User: The target is a DUF1450 domain-containing protein from Peptostreptococcaceae.

Target sequence: MINLVRACPYCSNVDMDKLEEVVGKEKVQRGCIGQCRAYKKEAVVKVDGLLTIKQSQEELFEELSK

Starting binder: SISEAAAVVAQFPKEAQKEAAKAYKEAKASGSAEDGIDRFLDTLAELTGGKLPKAIQKLSKLLHSLLKENEKALDEFMDELAS

Predicted structure:
Amino acid sequence: MINLVRACPYCSNVDMDKLEEVVGKEKVQRGCIGQCRAYKKEAVVKVDGLLTIKQSQEELFEELSK
Amino acid sequence: SISEAAAVVAQFPKEAQKEAAKAYKEAKASGSAEDGIDRFLDTLAELTGGKLPKAIQKLSKLLHSLLKENEKALDEFMDELAS
């Protein structure tokens, strides 16, 4: 059960509105995830404090919907 | 476990391991051990062009687990990598 997803609007390469739709607005925190140098197109977020890295936001959303 | 973390870190070039461990120590000194882990992982990823994302994800889990269990062991692990 996912309790919190932290994502940066600029670095995470995810649509914040869609992320909120997938996991619930109350479970999304906007903020720095400390990973801003290596990932150009990859979707990168913290799920309950741990990095999740997917090749795209669509792949990430699919993973989070499970 | 420390053994698992060492095995995953070994997938990265030795110089990348050393620089990432130094970044951990600097970030922890100016912030927290959580900041240290962030800098460690960011540095490893940057120096390898983001080409080992599964290893980074596994390290995120292993290092946070180690921090929760025994922060001193995490610091010693980083000292060894930086040496």

Reply: All structures here are generated by a model, and the effects on binding are computed from them rather than measured.

User: Binder S60, in helix 4, lies against target L51 and hydrogen-bonds to its backbone. What does S60N do?

Reply: Predicted affinity decreases. Asparagine keeps both interactions, so the contacts don't explain the drop. The starting design remains the current lead.

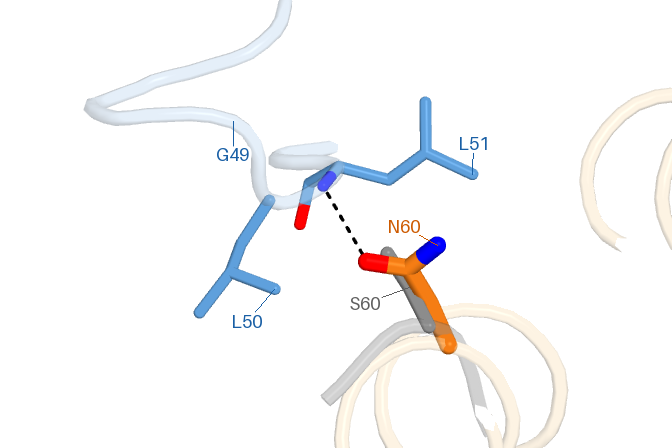
S60N near target G49, L50 and L51, with the old side chain gray, the new one orange and target residues blue. Dashes in these pictures mark polar contacts in a single prediction; the text goes by what most predictions agree on, which may be fewer bonds.

User: Q57, also in helix 4, touches target T52 and I53 and hydrogen-bonds to the I53 backbone. What about Q57T?

Reply: It lowers predicted affinity. Threonine only grazes target L51 and I53, and binder D42, T43 and K61 lose contacts too. It probably gives up glutamine's hydrogen bond without offering enough packing in exchange.

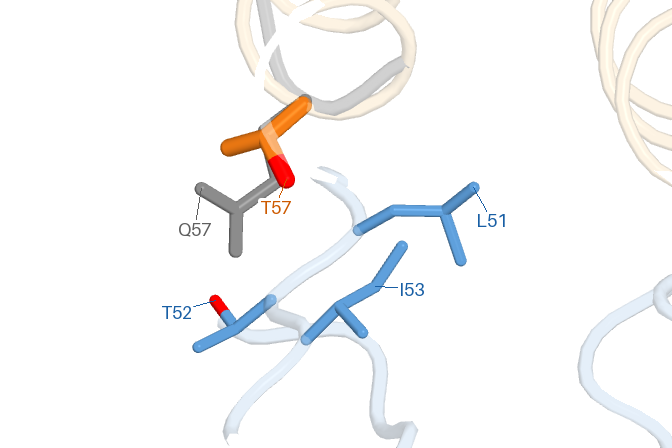
Q57T beside target L51, T52 and I53.

User: In helix 3, D38 forms a salt bridge with target K46 and a backbone hydrogen bond with Q35, while A45 rests on target Y39. In helix 4, K61 touches target L50. How does D38K+A45V+K61I fare?

Reply: Predicted affinity falls sharply, and no reliable binding arrangement emerges. A lysine facing target K46 could turn attraction into repulsion, though any of the three edits may contribute.

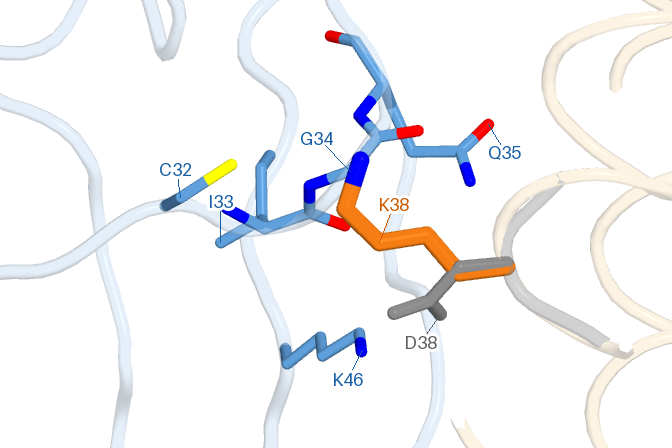
D38K overlaid on the earlier design's pose, with target C32, I33, G34, Q35 and K46.

User: Back at S60, against the backbone of target L51, what happens with S60V?

Reply: There is a large decrease in predicted affinity, and the model cannot place the binder with confidence. Valine's branched, nonpolar side chain cannot hydrogen-bond, which likely suits this exposed strand backbone poorly.

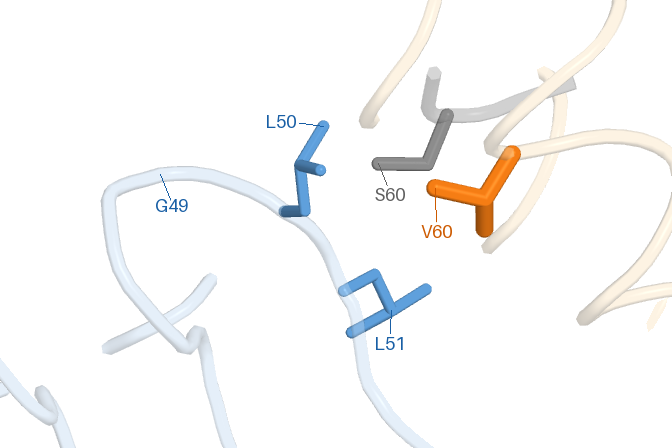
S60V with target G49, L50 and L51.

User: D42, in helix 3, touches target G34, Q35 and R37, bonding to the C36 backbone and forming a salt bridge with R37. A45 meets target Y39, and helix 4's I56 meets target I53. What about D42E+A45V+I56T?

Reply: Predicted affinity drops steeply. E42 touches target Q35 and bonds to the R37 backbone, but the salt bridge and C36 bond are gone, as is binder T43's bond to R37. V45 touches target A38 and Y39, and T56 still meets I53. A rearranged loop contact or a polar group against isoleucine could each be costly.

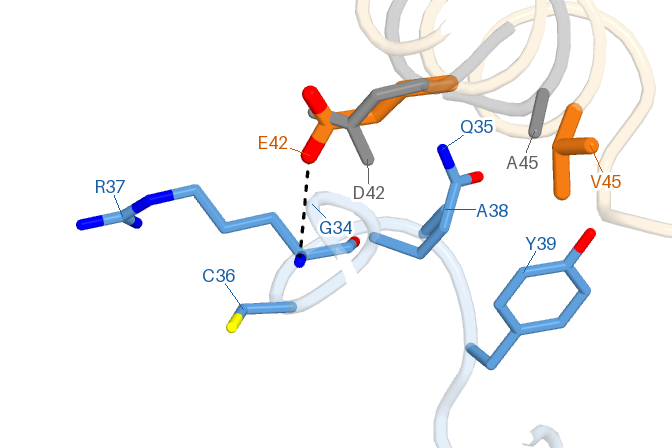
D42E and A45V along target G34 through Y39.

User: R39, in helix 3, hydrogen-bonds to the backbone of target G34 but sits near the like-charged R37. With A45 still on target Y39, what does R39L+A45V do?

Reply: It greatly decreases predicted affinity, leaving no dependable model of the complex. Leucine would remove the repulsion but also the hydrogen bond. A45V has now appeared in three steep declines, so valine may fit that helix position poorly, but it is never tested alone.

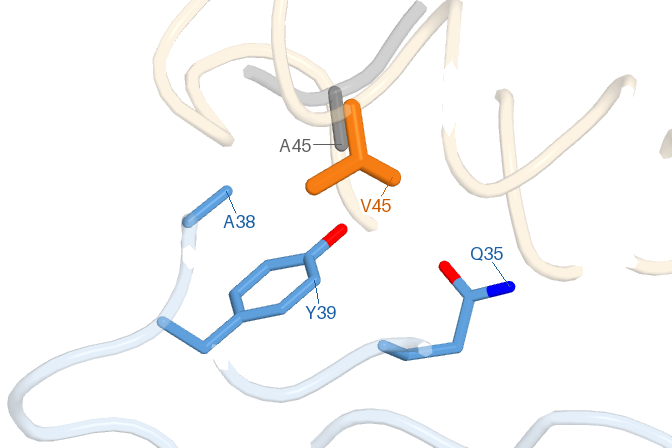
A45V near target Q35, A38 and Y39.

User: And S60D, replacing the serine that bonds to target L51?

Reply: Predicted affinity increases, making this the current lead. Aspartate keeps the L51 packing and backbone bond and adds contact with target L50, while binder K61 loses its own. Since similarly sized asparagine did worse than serine, the charged carboxylate may be the better partner for this backbone.

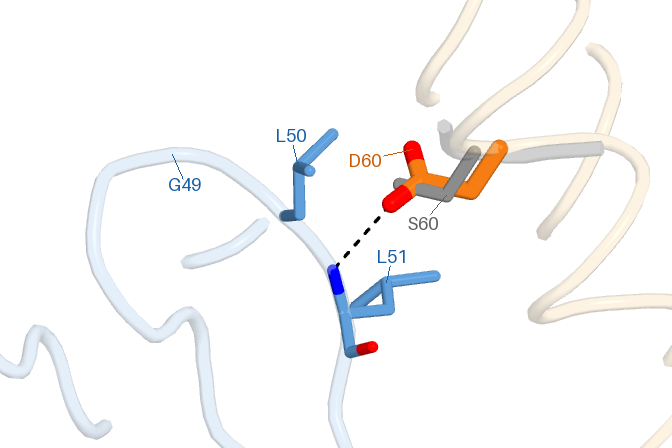
S60D next to target G49, L50 and L51.

User: G50, in a binder loop, only brushes target A38 and Y39. I56 and Q57 both touch target I53, with Q57 also bonding to its backbone and touching T52. What comes of G50A+I56V+Q57V?

Reply: Predicted affinity rises, and all three edits join the current lead. A50 settles on target Y39, and both valines contact I53. Binder D42 and E46 gain contacts with target A38, K61 regains L50, and D42 leaves G34. Compact nonpolar packing plausibly outweighs the lost hydrogen bond, though no single edit can be credited.

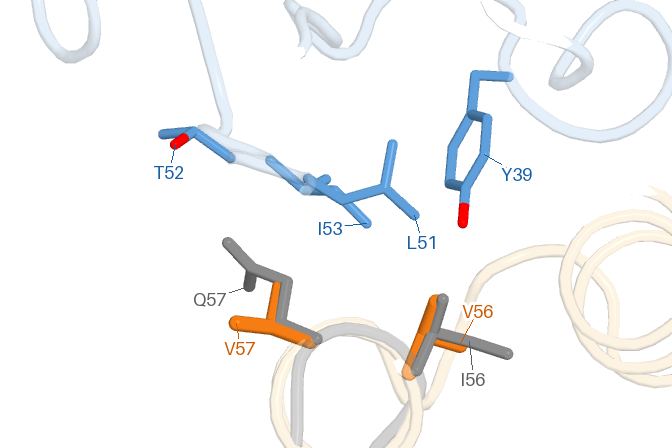
Q57V and I56V with target Y39, L51, T52 and I53.

User: D38 now touches target G34 as well as Q35 and K46. E46, in helix 3, lies on target R37 and A38 and forms a salt bridge with R37, and K61 touches target L50. What about D38S+E46Y+K61V?

Reply: The decrease in predicted affinity is large, with no trustworthy placement of the binder. Neither salt bridge could survive these edits, which may matter, but their effects can't be separated.

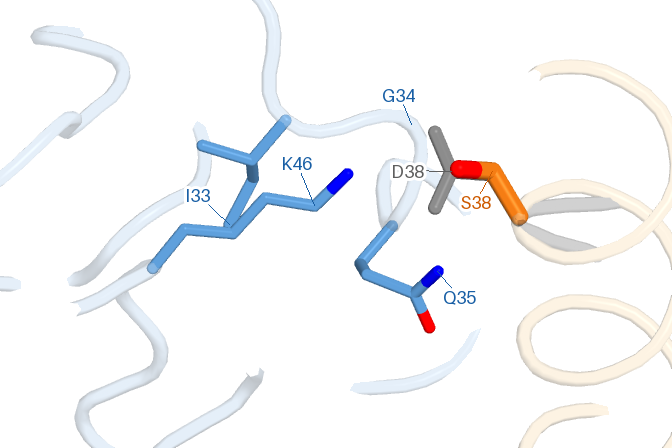
D38S superimposed on the earlier design's pose, near target I33, G34, Q35 and K46.

User: D42 now touches target Q35 and R37 and bonds to the backbone of C36, R37 and A38. E46 still pairs with target R37. How does D42W+E46I do?

Reply: Predicted affinity increases, and this becomes the current lead. W42 lies on target Q35 and bonds to the C36 backbone, while I46 rests on A38. Binder R39 no longer sits close to target R37, and K61 slips off L50. The R37 salt bridge is dispensable here, perhaps because covering the loop with uncharged side chains costs less in displaced water.

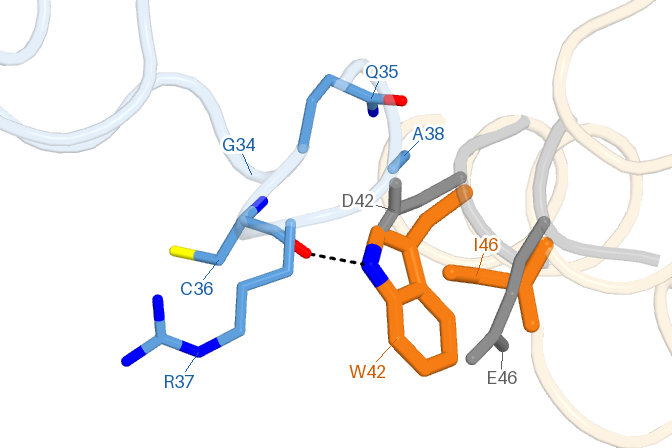
D42W and E46I along target G34 through A38.

User: D38 holds target Q35 and K46, helix 3's L41 grazes target Q35 and L51, and V57 touches target I53. What does D38N+L41Q+V57L do?

Reply: It decreases predicted affinity. N38 keeps the Q35 bond but makes only a hydrogen bond to target K46, which gains a salt bridge with binder E34. Q41 touches target L51, and L57 spans L51, T52 and I53, but binder V56 loses I53 and D60 loses L50. The weaker pairing at 38 or crowding by leucine may be responsible.

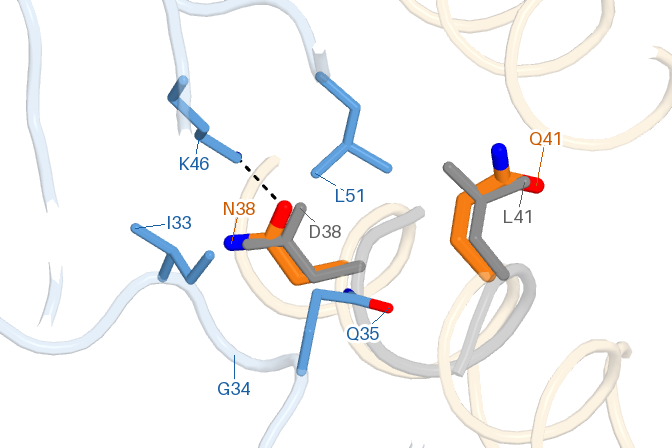
D38N and L41Q among target I33, G34, Q35, K46 and L51.

User: V57 sits on target I53, and K61 hardly reaches target L50. What about V57A+K61V?

Reply: Predicted affinity decreases sharply, and the binder's position becomes uncertain. Alanine may be too small to cover target I53, and valine tends to destabilize helices, so either edit could contribute.

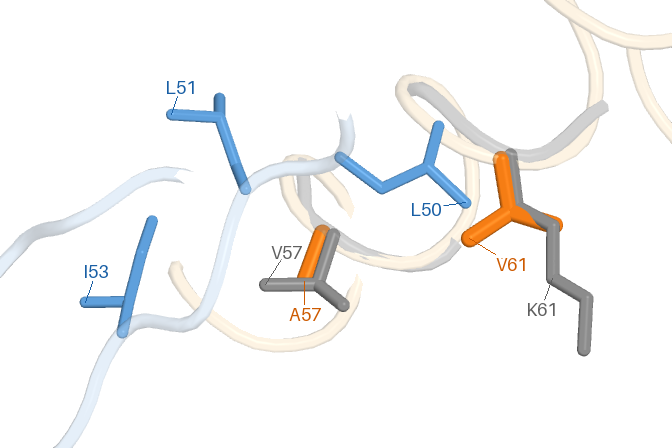
V57A and K61V laid onto the earlier design's pose, with target L50, L51 and I53.

User: P53, in helix 4, touches target I53. What happens with P53L?

Reply: Predicted affinity goes down, although leucine keeps that contact and also reaches target Y39 and E42. The added contacts don't explain this; proline's rigidity may help set the helix in place.

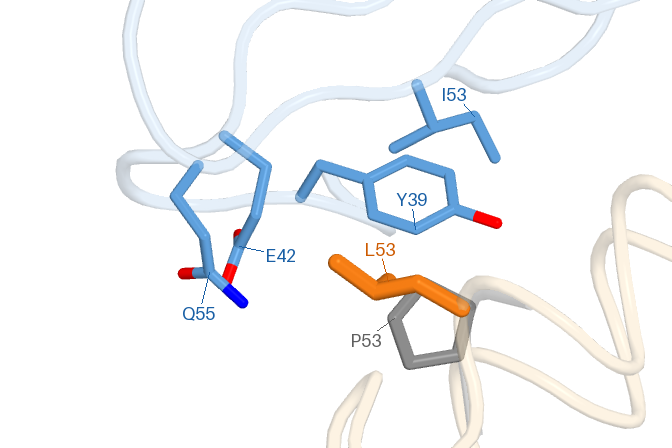
P53L with target Y39, E42, I53 and Q55.

User: S30, in helix 2, has no consistent target contact. I46 rests on target A38, and D60 touches target L50 and L51, bonding to the L51 backbone. How does S30K+I46F+D60N fare?

Reply: It brings a large decrease in predicted affinity. K30 still makes no lasting contact, F46 merely skims target R37 and A38, and N60 keeps aspartate's contacts. Poorer packing at 46 and the lost charge at 60 are both plausible causes, the latter echoing S60N.

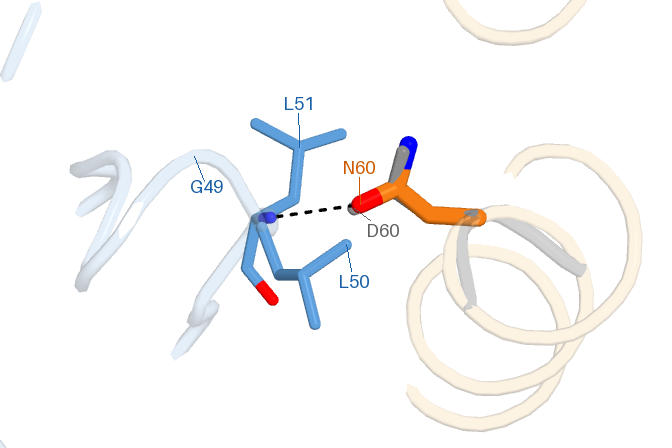
D60N beside target G49, L50 and L51.

User: W42 lies on target Q35 and bonds to the C36 backbone. What does W42S do?

Reply: Predicted affinity is essentially unchanged, and the current lead keeps W42. Serine touches target Q35 without the C36 bond, while binder D38 gains target G34 and I46 gains R37. Tryptophan's bulk seems unnecessary, so the earlier gain may have come from I46 or from removing the acids.

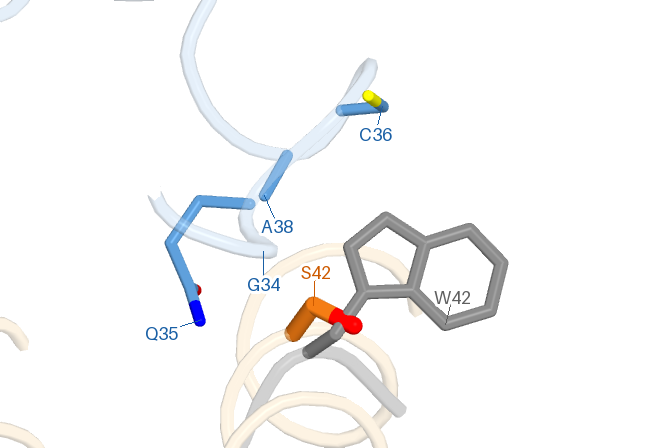
W42S near target G34, Q35, C36 and A38.

User: What about D38P, at the residue that binds target Q35 and K46?

Reply: Predicted affinity falls steeply, and no convincing complex forms in the model. Proline cannot make the salt bridge, lacks a backbone NH and may distort helix 3.

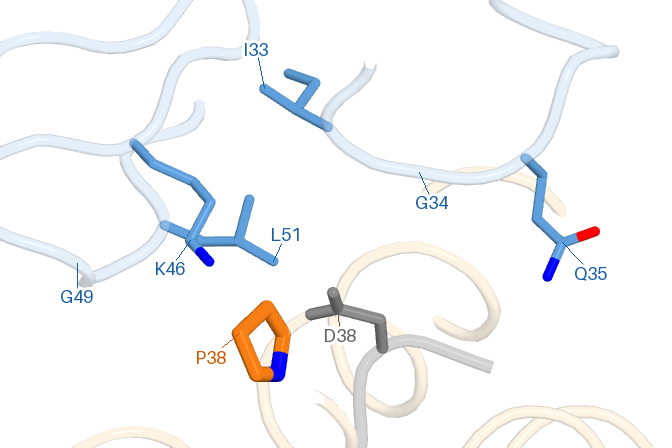
D38P with target I33, G34, Q35, K46, G49 and L51.

User: V56 touches target I53. What comes of V56F?

Reply: This greatly lowers predicted affinity, with no well-defined binding arrangement. The aromatic ring is probably too large for a space that accepts valine or isoleucine.

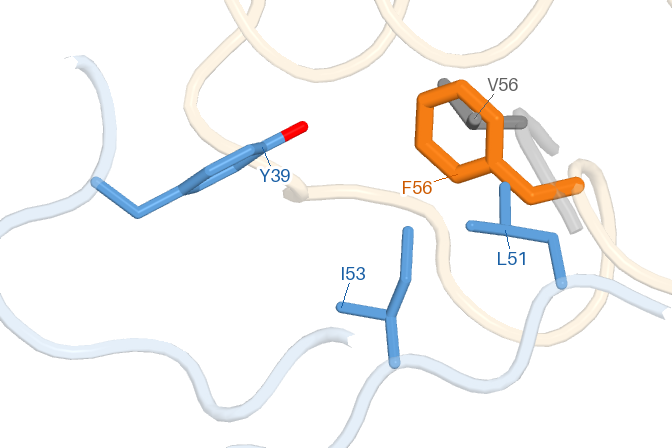
V56F near target Y39, L51 and I53.

User: S3, in helix 1, makes no stable target contact, I46 rests on target A38, and P53 touches target I53. What about S3D+I46K+P53K?

Reply: Predicted affinity decreases. D3 has no steady contact either, the lysine at 46 still touches target A38, and K53 meets target I53 and Q55, but binder V56 loses I53. Charged side chains may suit these nonpolar contacts poorly, and proline is lost again.

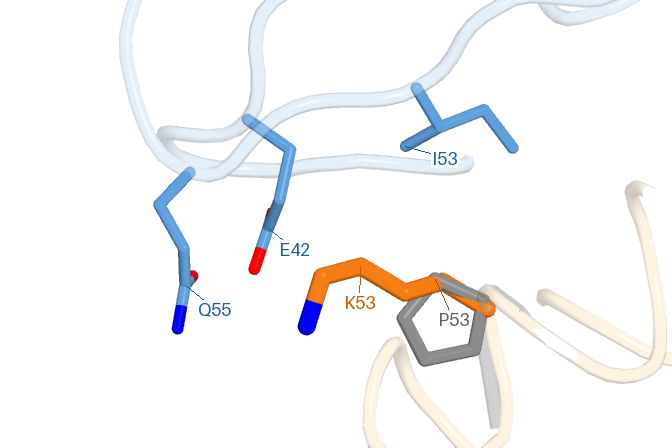
P53K beside target E42, I53 and Q55.

User: Which design is best overall, and what does this target want from a binder?

Reply: The best carries D42W+E46I+G50A+I56V+Q57V+S60D. Its predicted affinity is far higher than the starting design's, and its interface is modelled with confidence.

Final binder: SISEAAAVVAQFPKEAQKEAAKAYKEAKASGSAEDGIDRFLWTLAILTGAKLPKAVVKLDKLLHSLLKENEKALDEFMDELAS

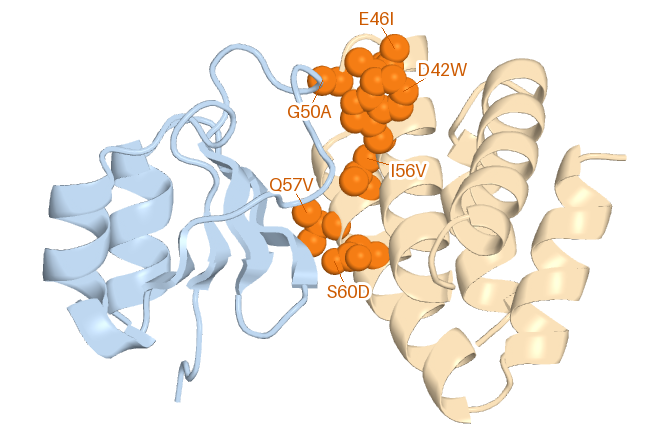
The final complex, with the target pale blue, the binder pale orange and side chains that differ from the start as orange spheres.

The predictions favor a binder whose helices 3 and 4 cover the target's Q35 to Y39 loop and L50 to I53 strand. Two aspartates supply the main polar contacts: binder D38 pairs with target K46 and bonds to Q35, and D60 bonds to the target L51 backbone. Around them, compact nonpolar side chains do well: binder A45 and A50 on target Y39, I46 on target A38, and P53, V56 and V57 around target I53. Binder H64 adds contact with target L50. Position 42 accepts either tryptophan or serine against target Q35.

The predictions disfavor proline at 38, asparagine or valine at 60, phenylalanine at 56, threonine at 57 and leucine at 53. Other replacements of D38, valine at 45 and branched residues at 61 also fare poorly, though only in combinations, so their individual costs are uncertain.